Shaping a nanobody against a Vibrionaceae glutaredoxin

A proline stands at the head of a helix, within a Cys-Pro-His-Cys motif of the kind glutaredoxins use for thiol-disulfide exchange. Our target is a glutaredoxin from Vibrionaceae, and our binder is a nanobody that covers this proline and the surface beside it. Every structure and outcome here is a computed prediction, untested by experiment.

The target: MKRITLYMGPRCPHCEAAKAYLDKKGLRYRVVDTATPKGKKLLAATGSRGVPVICIGDTTLRGFSPKAVEKALKGE

The starting nanobody: QVQLQESGGGLVQPGGSLRLSCAASGSTSSIYLMGWYRQAPGKQRELVAAISIRGDADYADSVKGRFTISRDNAKNTVYLQMNSLKPEDTAVYYCTAFDVDDGDYYWGQGTQVTVSS

Co-folded model of the target and the binder:
């Protein structure tokens, strides 16, 4: 199973939707809180300037797309 | 399945206001995120505003302070109040909804907003 990391921040409706989707699918994932200095640094390391970012294995998804998430998971 | 019906578009002078509405019908119990995108001729479709079931909203920089998104969860309806309209706001506006149970984004047919003298 590929590892999933969700980068999210406060007052981010698309982040909330991504989290709700992952929870509904029963997927295990780690959350990086980008409001913290460490989380901000980790987000920058993905090459993205905004949230959400979803890393699935070696794939970095910018923004939340259920189809993109499913595609990245199936490519394992 | 979710169906979305937009209303409230039209022709308005610069500086004017419009209020868009979008009602969701069908299997609506799991709609988490609703929002508005727009597409102007020759441009890519862009996010205008989105609002979660918890009421948290986000806006494109170009509309902040002028547009307000709101939703009525009991009616599964989202609204976009558009004030201080500018010609660059001219576009087809599409309502969207994300259903967390089936993992699908749904789209309305779009409503034209034209800001012109």
């Amino acid at each position: 199973m590929k590892r999933i990391t969700l980068y999210m921040g406060p007052r981010c409706p698309h982040c909330e939707a991504a989290k709700a989707y992952l929870d509904k699918k029963g997927l295990r994932y780690r959350v990086v809180d980008t409001a913290t200095p460490k989380g901000k640094k980790l987000l920058a390391a993905t090459g993205s300037r905004g949230v959400p970012v979803i890393c699935i294995g070696d794939t970095t998804l910018r923004g939340f797309s259920p189809k993109a998430v499913e595609k990245a998971l199936k490519g394992e | 399945q979710v169906q979305l019906q937009e209303s409230g578009g039209g022709l308005v002078q610069p500086g004017g206001s419009l209020r868009l509405s979008c009602a969701a019908s069908g299997s609506t119990s799991s709609i988490y995120l609703m929002g508005w995108y727009r597409q102007a001729p020759g441009k890519q479709r862009e996010l205008v505003a989105a609002i979660s079931i918890r009421g948290d909203a986000d806006y494109a920089d170009s509309v902040k302070g002028r547009f307000t998104i709101s939703r009525d969860n009991a009616k599964n309806t989202v609204y976009l109040q558009m004030n201080s309209l500018k010609p660059e706001d001219t576009a087809v506006y599409y309502c969207t909804a994300f259903d967390v149970d089936d993992g699908d984004y749904y789209w309305g047919q779009g409503t034209q907003v034209t800001v012109s003298s």

We number each chain sequentially, without an antibody numbering scheme. The target's site comprises Pro13, His14, Glu16, Ala17, Ala20, Tyr21, Lys24 and Pro66 in helices, and Arg11, Cys12 and Phe64 in loops. All substitutions are in the binder, and each mutant is made from the running best and compared with it.

1. When Tyr105 to Phe is applied in CDR3, predicted binding should stay about the same. Tyrosine rests on the target's Pro66, and phenylalanine also reaches Phe64, while the binder's Val100 trades target Tyr21 for Lys24. The hydroxyl seems dispensable, but the starting design remains the running best.

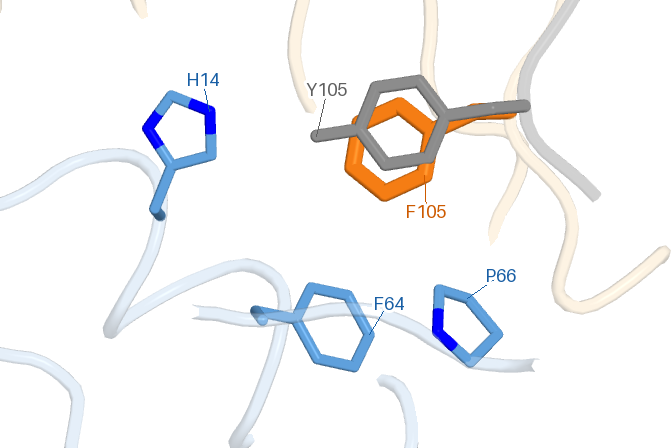
Tyr105 to Phe near target His14, Phe64 and Pro66, with the old side chain gray, the new one orange and target residues blue. Here and below, any dashes link polar atoms that lie close in one sampled model; the text counts only contacts that most of the models share.

2. With Tyr32 to Phe in CDR1, the binder is predicted to hold the target more tightly. Both rings lie against the target's Glu16, Ala17 and Ala20, so the contacts alone don't explain the gain. Perhaps two alanines suit a ring with no polar tip. This becomes the running best.

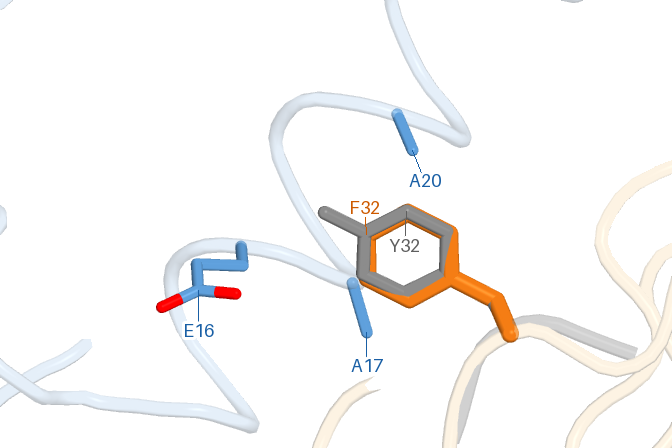
Tyr32 to Phe, with target Glu16, Ala17 and Ala20.

3. The Leu33 to Ser variant, in CDR1, is expected to bind far more weakly than the running best. Leucine nestles against the target's Pro13, His14 and Ala17; with serine, no reliable bound arrangement emerges. A small polar group probably cannot replace that hydrophobic packing.

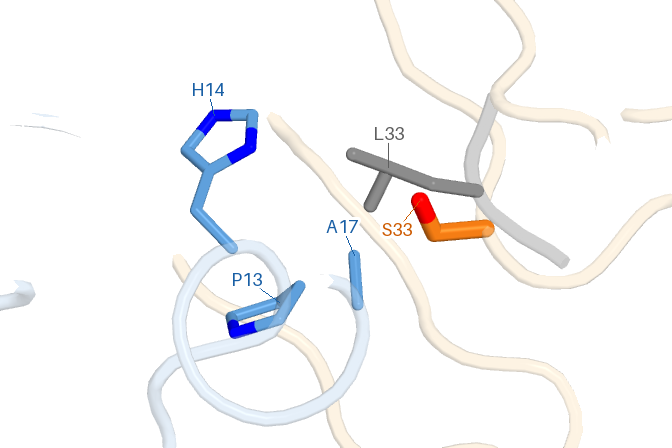
Leu33 to Ser, with target Pro13, His14 and Ala17.

4. Leu33 to Ile is predicted to render the binder much less potent at binding. Again, the complex cannot be modelled with confidence. Isoleucine matches leucine's size and greasiness but branches nearer the backbone, so shape seems to matter too.

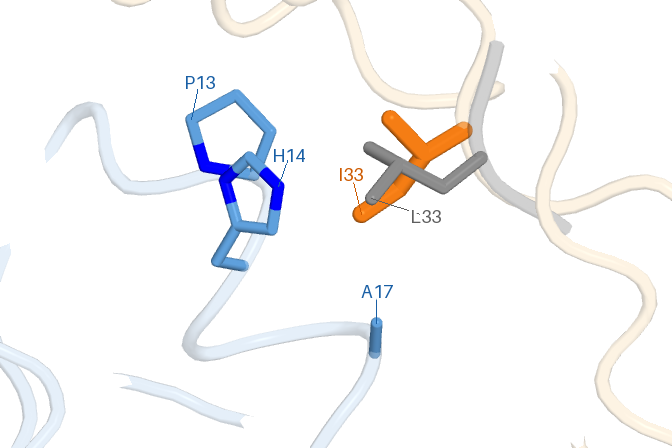
Leu33 to Ile, with target Pro13, His14 and Ala17.

5. When Ser52 to Tyr is applied in CDR2, modelled binding weakens sharply. Serine sits against the target's Pro13 and hydrogen-bonds to Glu16. The mutant has no dependable placement on the target, plausibly because a large ring cannot fit there.

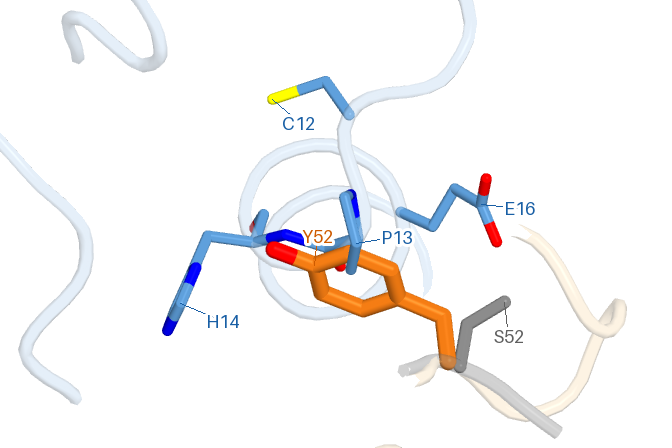
Ser52 to Tyr laid onto the earlier design's pose, with target Cys12, Pro13, His14 and Glu16.

6. With Ser30 to Gly in CDR1, predicted binding tightens. Neither residue makes lasting contact with the target, so the contacts offer no explanation. Glycine might let the loop adopt a more comfortable backbone shape. The running best now carries Gly30 and Phe32.

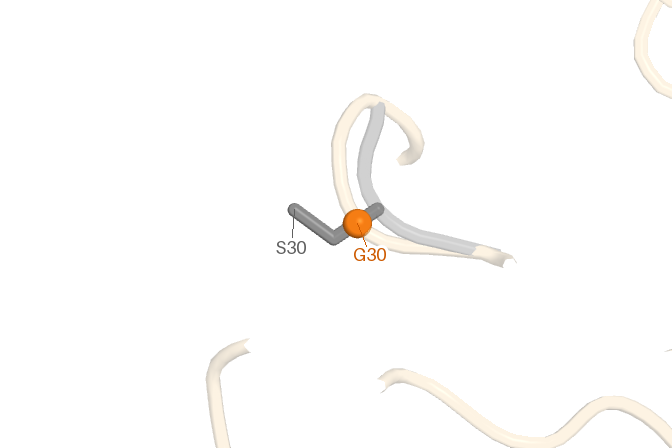
Ser30 to Gly, with no target residue close enough to be drawn.

7. The variant combining Asp56 to Gly in CDR2 and Phe98 to Met in CDR3 is predicted to bind much more weakly. Aspartate meets the target's Arg11 and Glu16, whereas glycine only grazes Pro13 and Glu16. Methionine keeps target Ala17 and Phe64 but gives up the ring's contacts with Tyr21 and Pro66. Among other losses is a salt bridge from binder Arg54 to target Glu16. We cannot divide the blame between the substitutions.

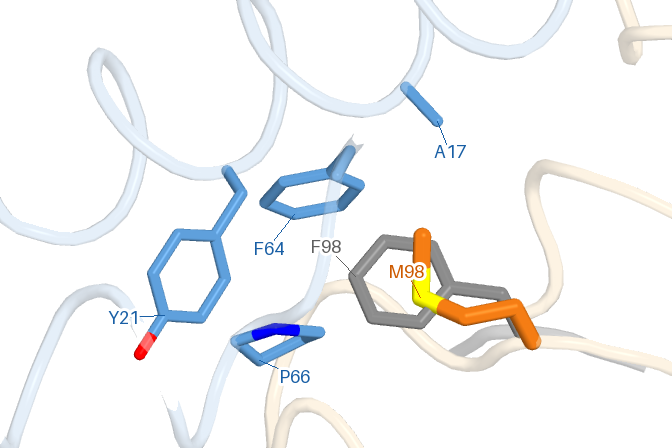
Phe98 to Met, with target Ala17, Tyr21, Phe64 and Pro66.

8. Leu33 to Glu is expected to leave the binder far less potent at binding. Glutamate touches the target's Pro13 and hydrogen-bonds to His14, but loses Ala17. Contacts shift elsewhere too, with binder Asp56 leaving target Arg11 and Glu16. One hydrogen bond seems poor compensation for putting a charge where leucine fits.

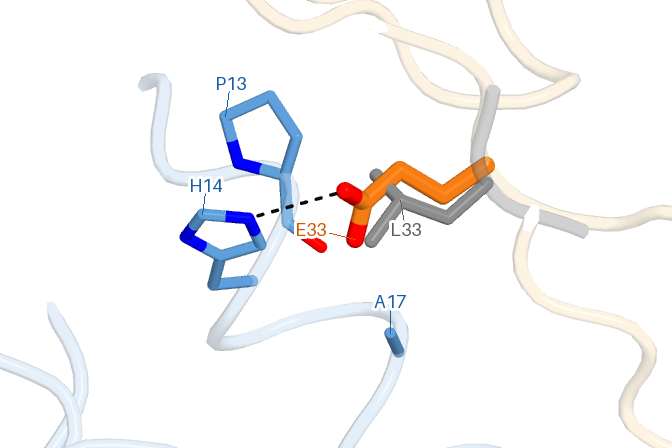
Leu33 to Glu, with target Pro13, His14 and Ala17.

9. When Ile51 to Asp is applied in CDR2, computed binding weakens greatly. Either residue merely brushes the target's Pro13, and the other changes are modest: binder Ala50 gains Pro13, and binder Asp101 loses its packing against Lys24. This position usually faces the nanobody's core, so a charge may disturb the loop's support.

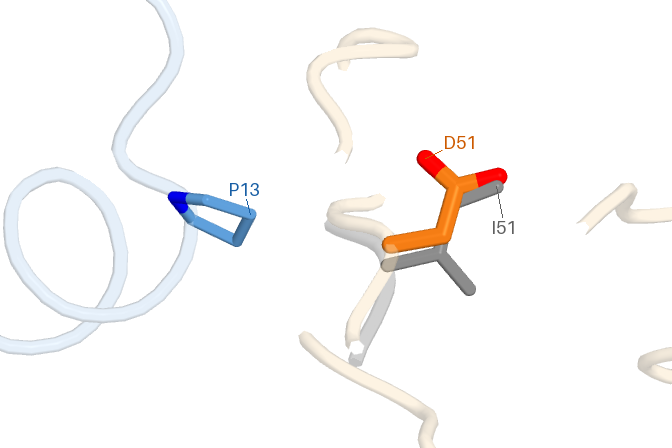
Ile51 to Asp, with target Pro13.

10. With Phe32 to Tyr, the binder is expected to hold less tightly. The ring still meets the target's Glu16, Ala17 and Ala20, but the bridge from binder Arg54 to Glu16 disappears. This reversal agrees with mutant 2: the position seems to prefer its ring without a hydroxyl.

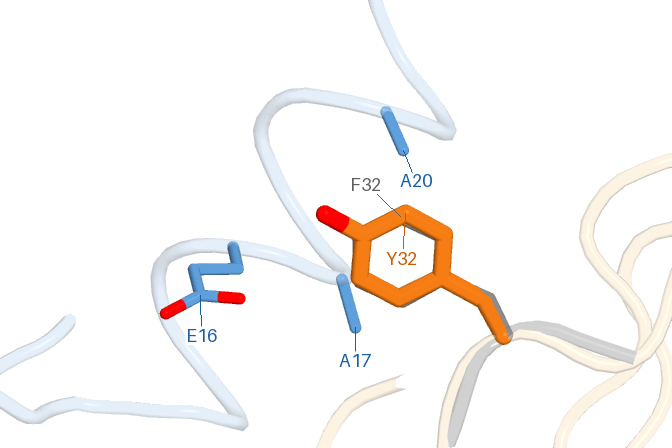
Phe32 to Tyr, with target Glu16, Ala17 and Ala20.

11. The Leu33 to Arg variant is predicted to show far weaker binding. No trustworthy complex emerges. A long, charged side chain is probably ill suited to leucine's place against the target's Pro13, His14 and Ala17.

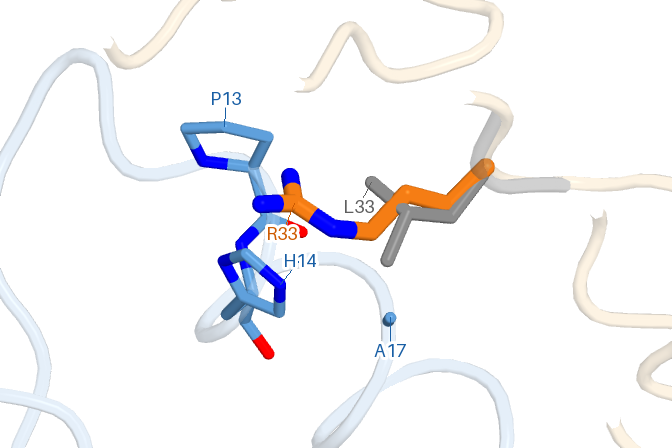
Leu33 to Arg laid onto the earlier design's pose, with target Pro13, His14 and Ala17.

12. Ser52 to Gly is predicted to make the binder much less potent at binding. Glycine loses the hydrogen bond to the target's Glu16 and scarcely reaches Pro13, and binder Asp56 stops packing against Glu16. Taken with mutant 5, this suggests a need for a side chain that is both small and able to hydrogen-bond.

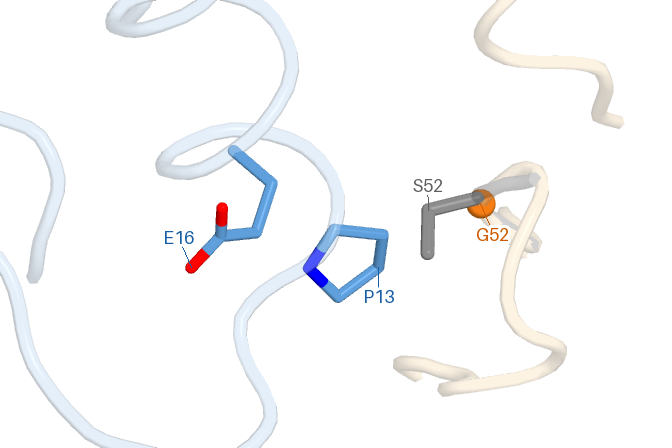
Ser52 to Gly, with target Pro13 and Glu16.

13. When Leu33 to Tyr is applied, modelled binding falls steeply. The bound position is again uncertain. An aromatic ring offers plenty of nonpolar surface, but apparently not in the shape that leucine presents to the target.

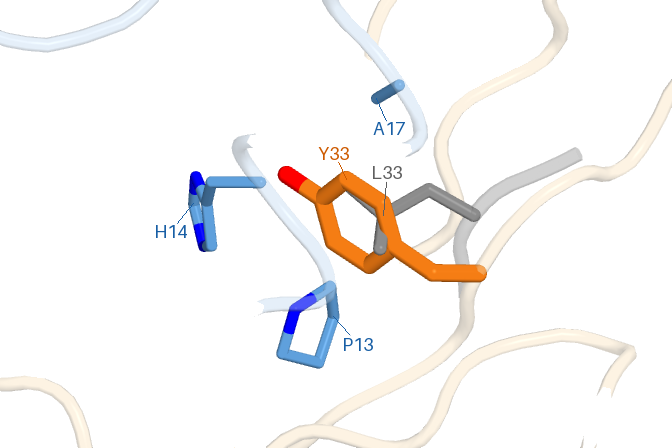
Leu33 to Tyr, with target Pro13, His14 and Ala17.

14. With Phe32 to Leu and, in CDR3, Gly103 to Thr, predicted binding is far looser. Leucine gives up the ring's packing and only skims the target's Ala20. Where glycine hardly touches the target, threonine meets Tyr21, Lys24 and Lys25, hydrogen-bonding to the last. Meanwhile, binder Asp56, Phe98 and Asp101 each lose a contact. New contacts evidently guarantee nothing, though either substitution could be responsible.

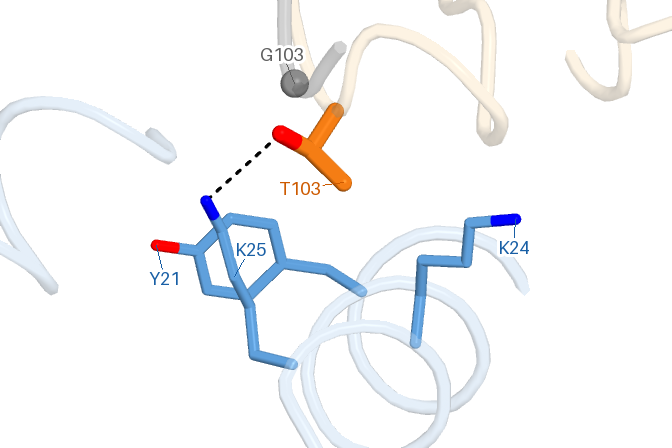
Gly103 to Thr, with target Tyr21, Lys24 and Lys25.

15. The variant with Asp56 to Glu and, in CDR3, Val100 to Ile is predicted to bind more weakly. Glutamate keeps a negative charge near the target's Glu16 while losing Arg11, and the binder's Arg54 bridge goes too. Isoleucine touches target Ala20 and Tyr21, just as valine does. The contacts hint at position 56, but neither substitution is tried alone.

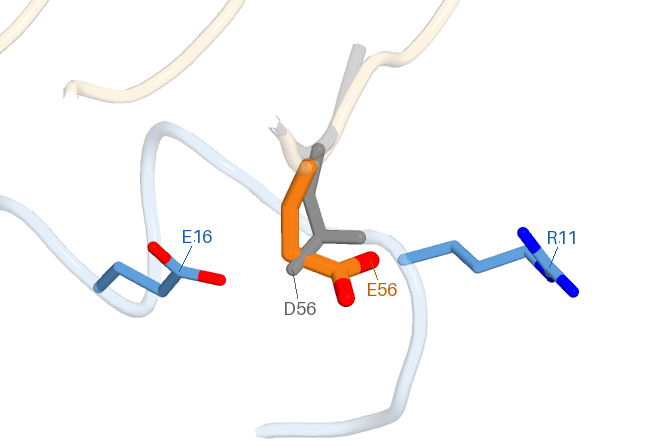
Asp56 to Glu, with target Arg11 and Glu16.

16. Asp56 to Thr together with Tyr105 to Phe is expected to render the binder more potent at binding. Threonine keeps the target's Arg11, adds Pro13, and replaces the like-charge encounter with Glu16 by a hydrogen bond. Phenylalanine again spans target Phe64 and Pro66. The binder's Arg54 bridge is lost, so it seems inessential. Since Phe105 alone changes little in mutant 1, threonine is the likelier contributor, although that comparison uses an earlier design. Both substitutions join the running best.

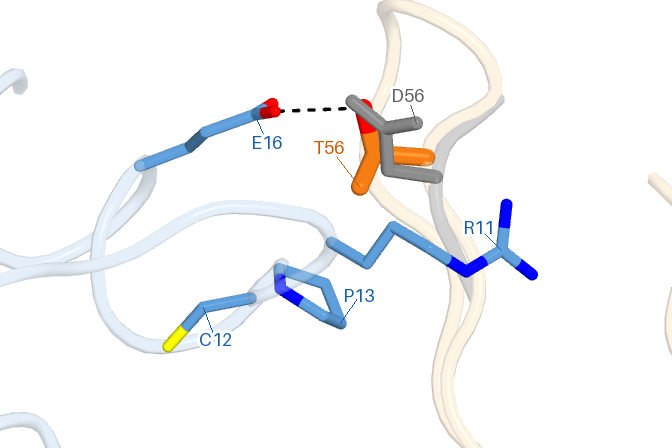
Asp56 to Thr, with target Arg11, Cys12, Pro13 and Glu16.

17. When Phe98 to Tyr is applied, predicted binding weakens. Both rings contact the target's Ala17, Tyr21, Phe64 and Pro66, so no lost contact accounts for it. A hydroxyl may be costly to bury in this largely nonpolar patch.

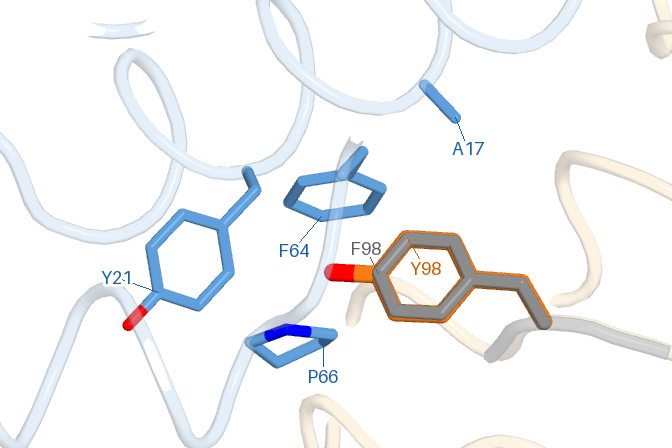
Phe98 to Tyr, with target Ala17, Tyr21, Phe64 and Pro66.

The best design overall is mutant 16, carrying Ser30 to Gly, Tyr32 to Phe, Asp56 to Thr and Tyr105 to Phe. Its interface is modelled with confidence, and it is predicted to bind far better than the starting nanobody.

Its sequence: QVQLQESGGGLVQPGGSLRLSCAASGSTSGIFLMGWYRQAPGKQRELVAAISIRGTADYADSVKGRFTISRDNAKNTVYLQMNSLKPEDTAVYYCTAFDVDDGDFYWGQGTQVTVSS

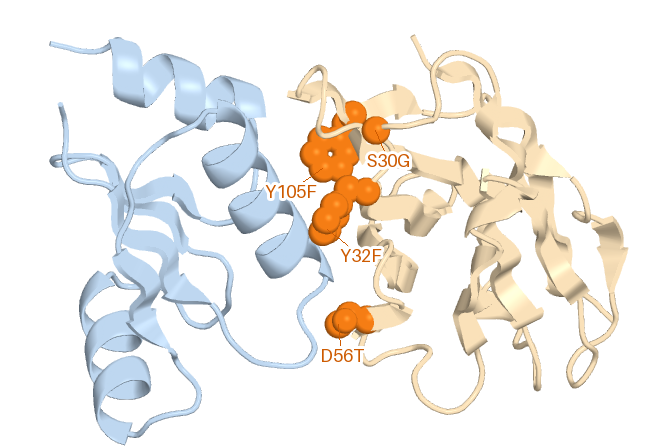
The final complex, with the target pale blue, the binder pale orange and side chains that differ from the start as orange spheres.

So what does this target want? The predictions favor closely fitted hydrophobic side chains at the center. Binder position 33 needs leucine against target Pro13, His14 and Ala17; all five alternatives fare much worse. Phenylalanine is preferred to tyrosine at binder position 32, over target Ala17 and Ala20, and at 98, among target Tyr21, Phe64 and Pro66. Either ring seems to serve at 105.

Beside the target's Glu16, the predictions favor small, neutral hydrogen-bond donors: serine at binder position 52 and probably threonine at 56. Away from direct contact, they favor the binder's Gly30 and Ile51. Binder Leu47 against target His14, Asp58 against Pro13, Val100 against Ala20 and Lys24, and the Asp101 salt bridge to Lys24 complete the interface, though none is varied alone. The changes to avoid are any reshaping of Leu33, a bulky or absent side chain at 52, a charge at 51, hydroxyls on the rings at 32 and 98, and probably a negative charge facing the target's Glu16.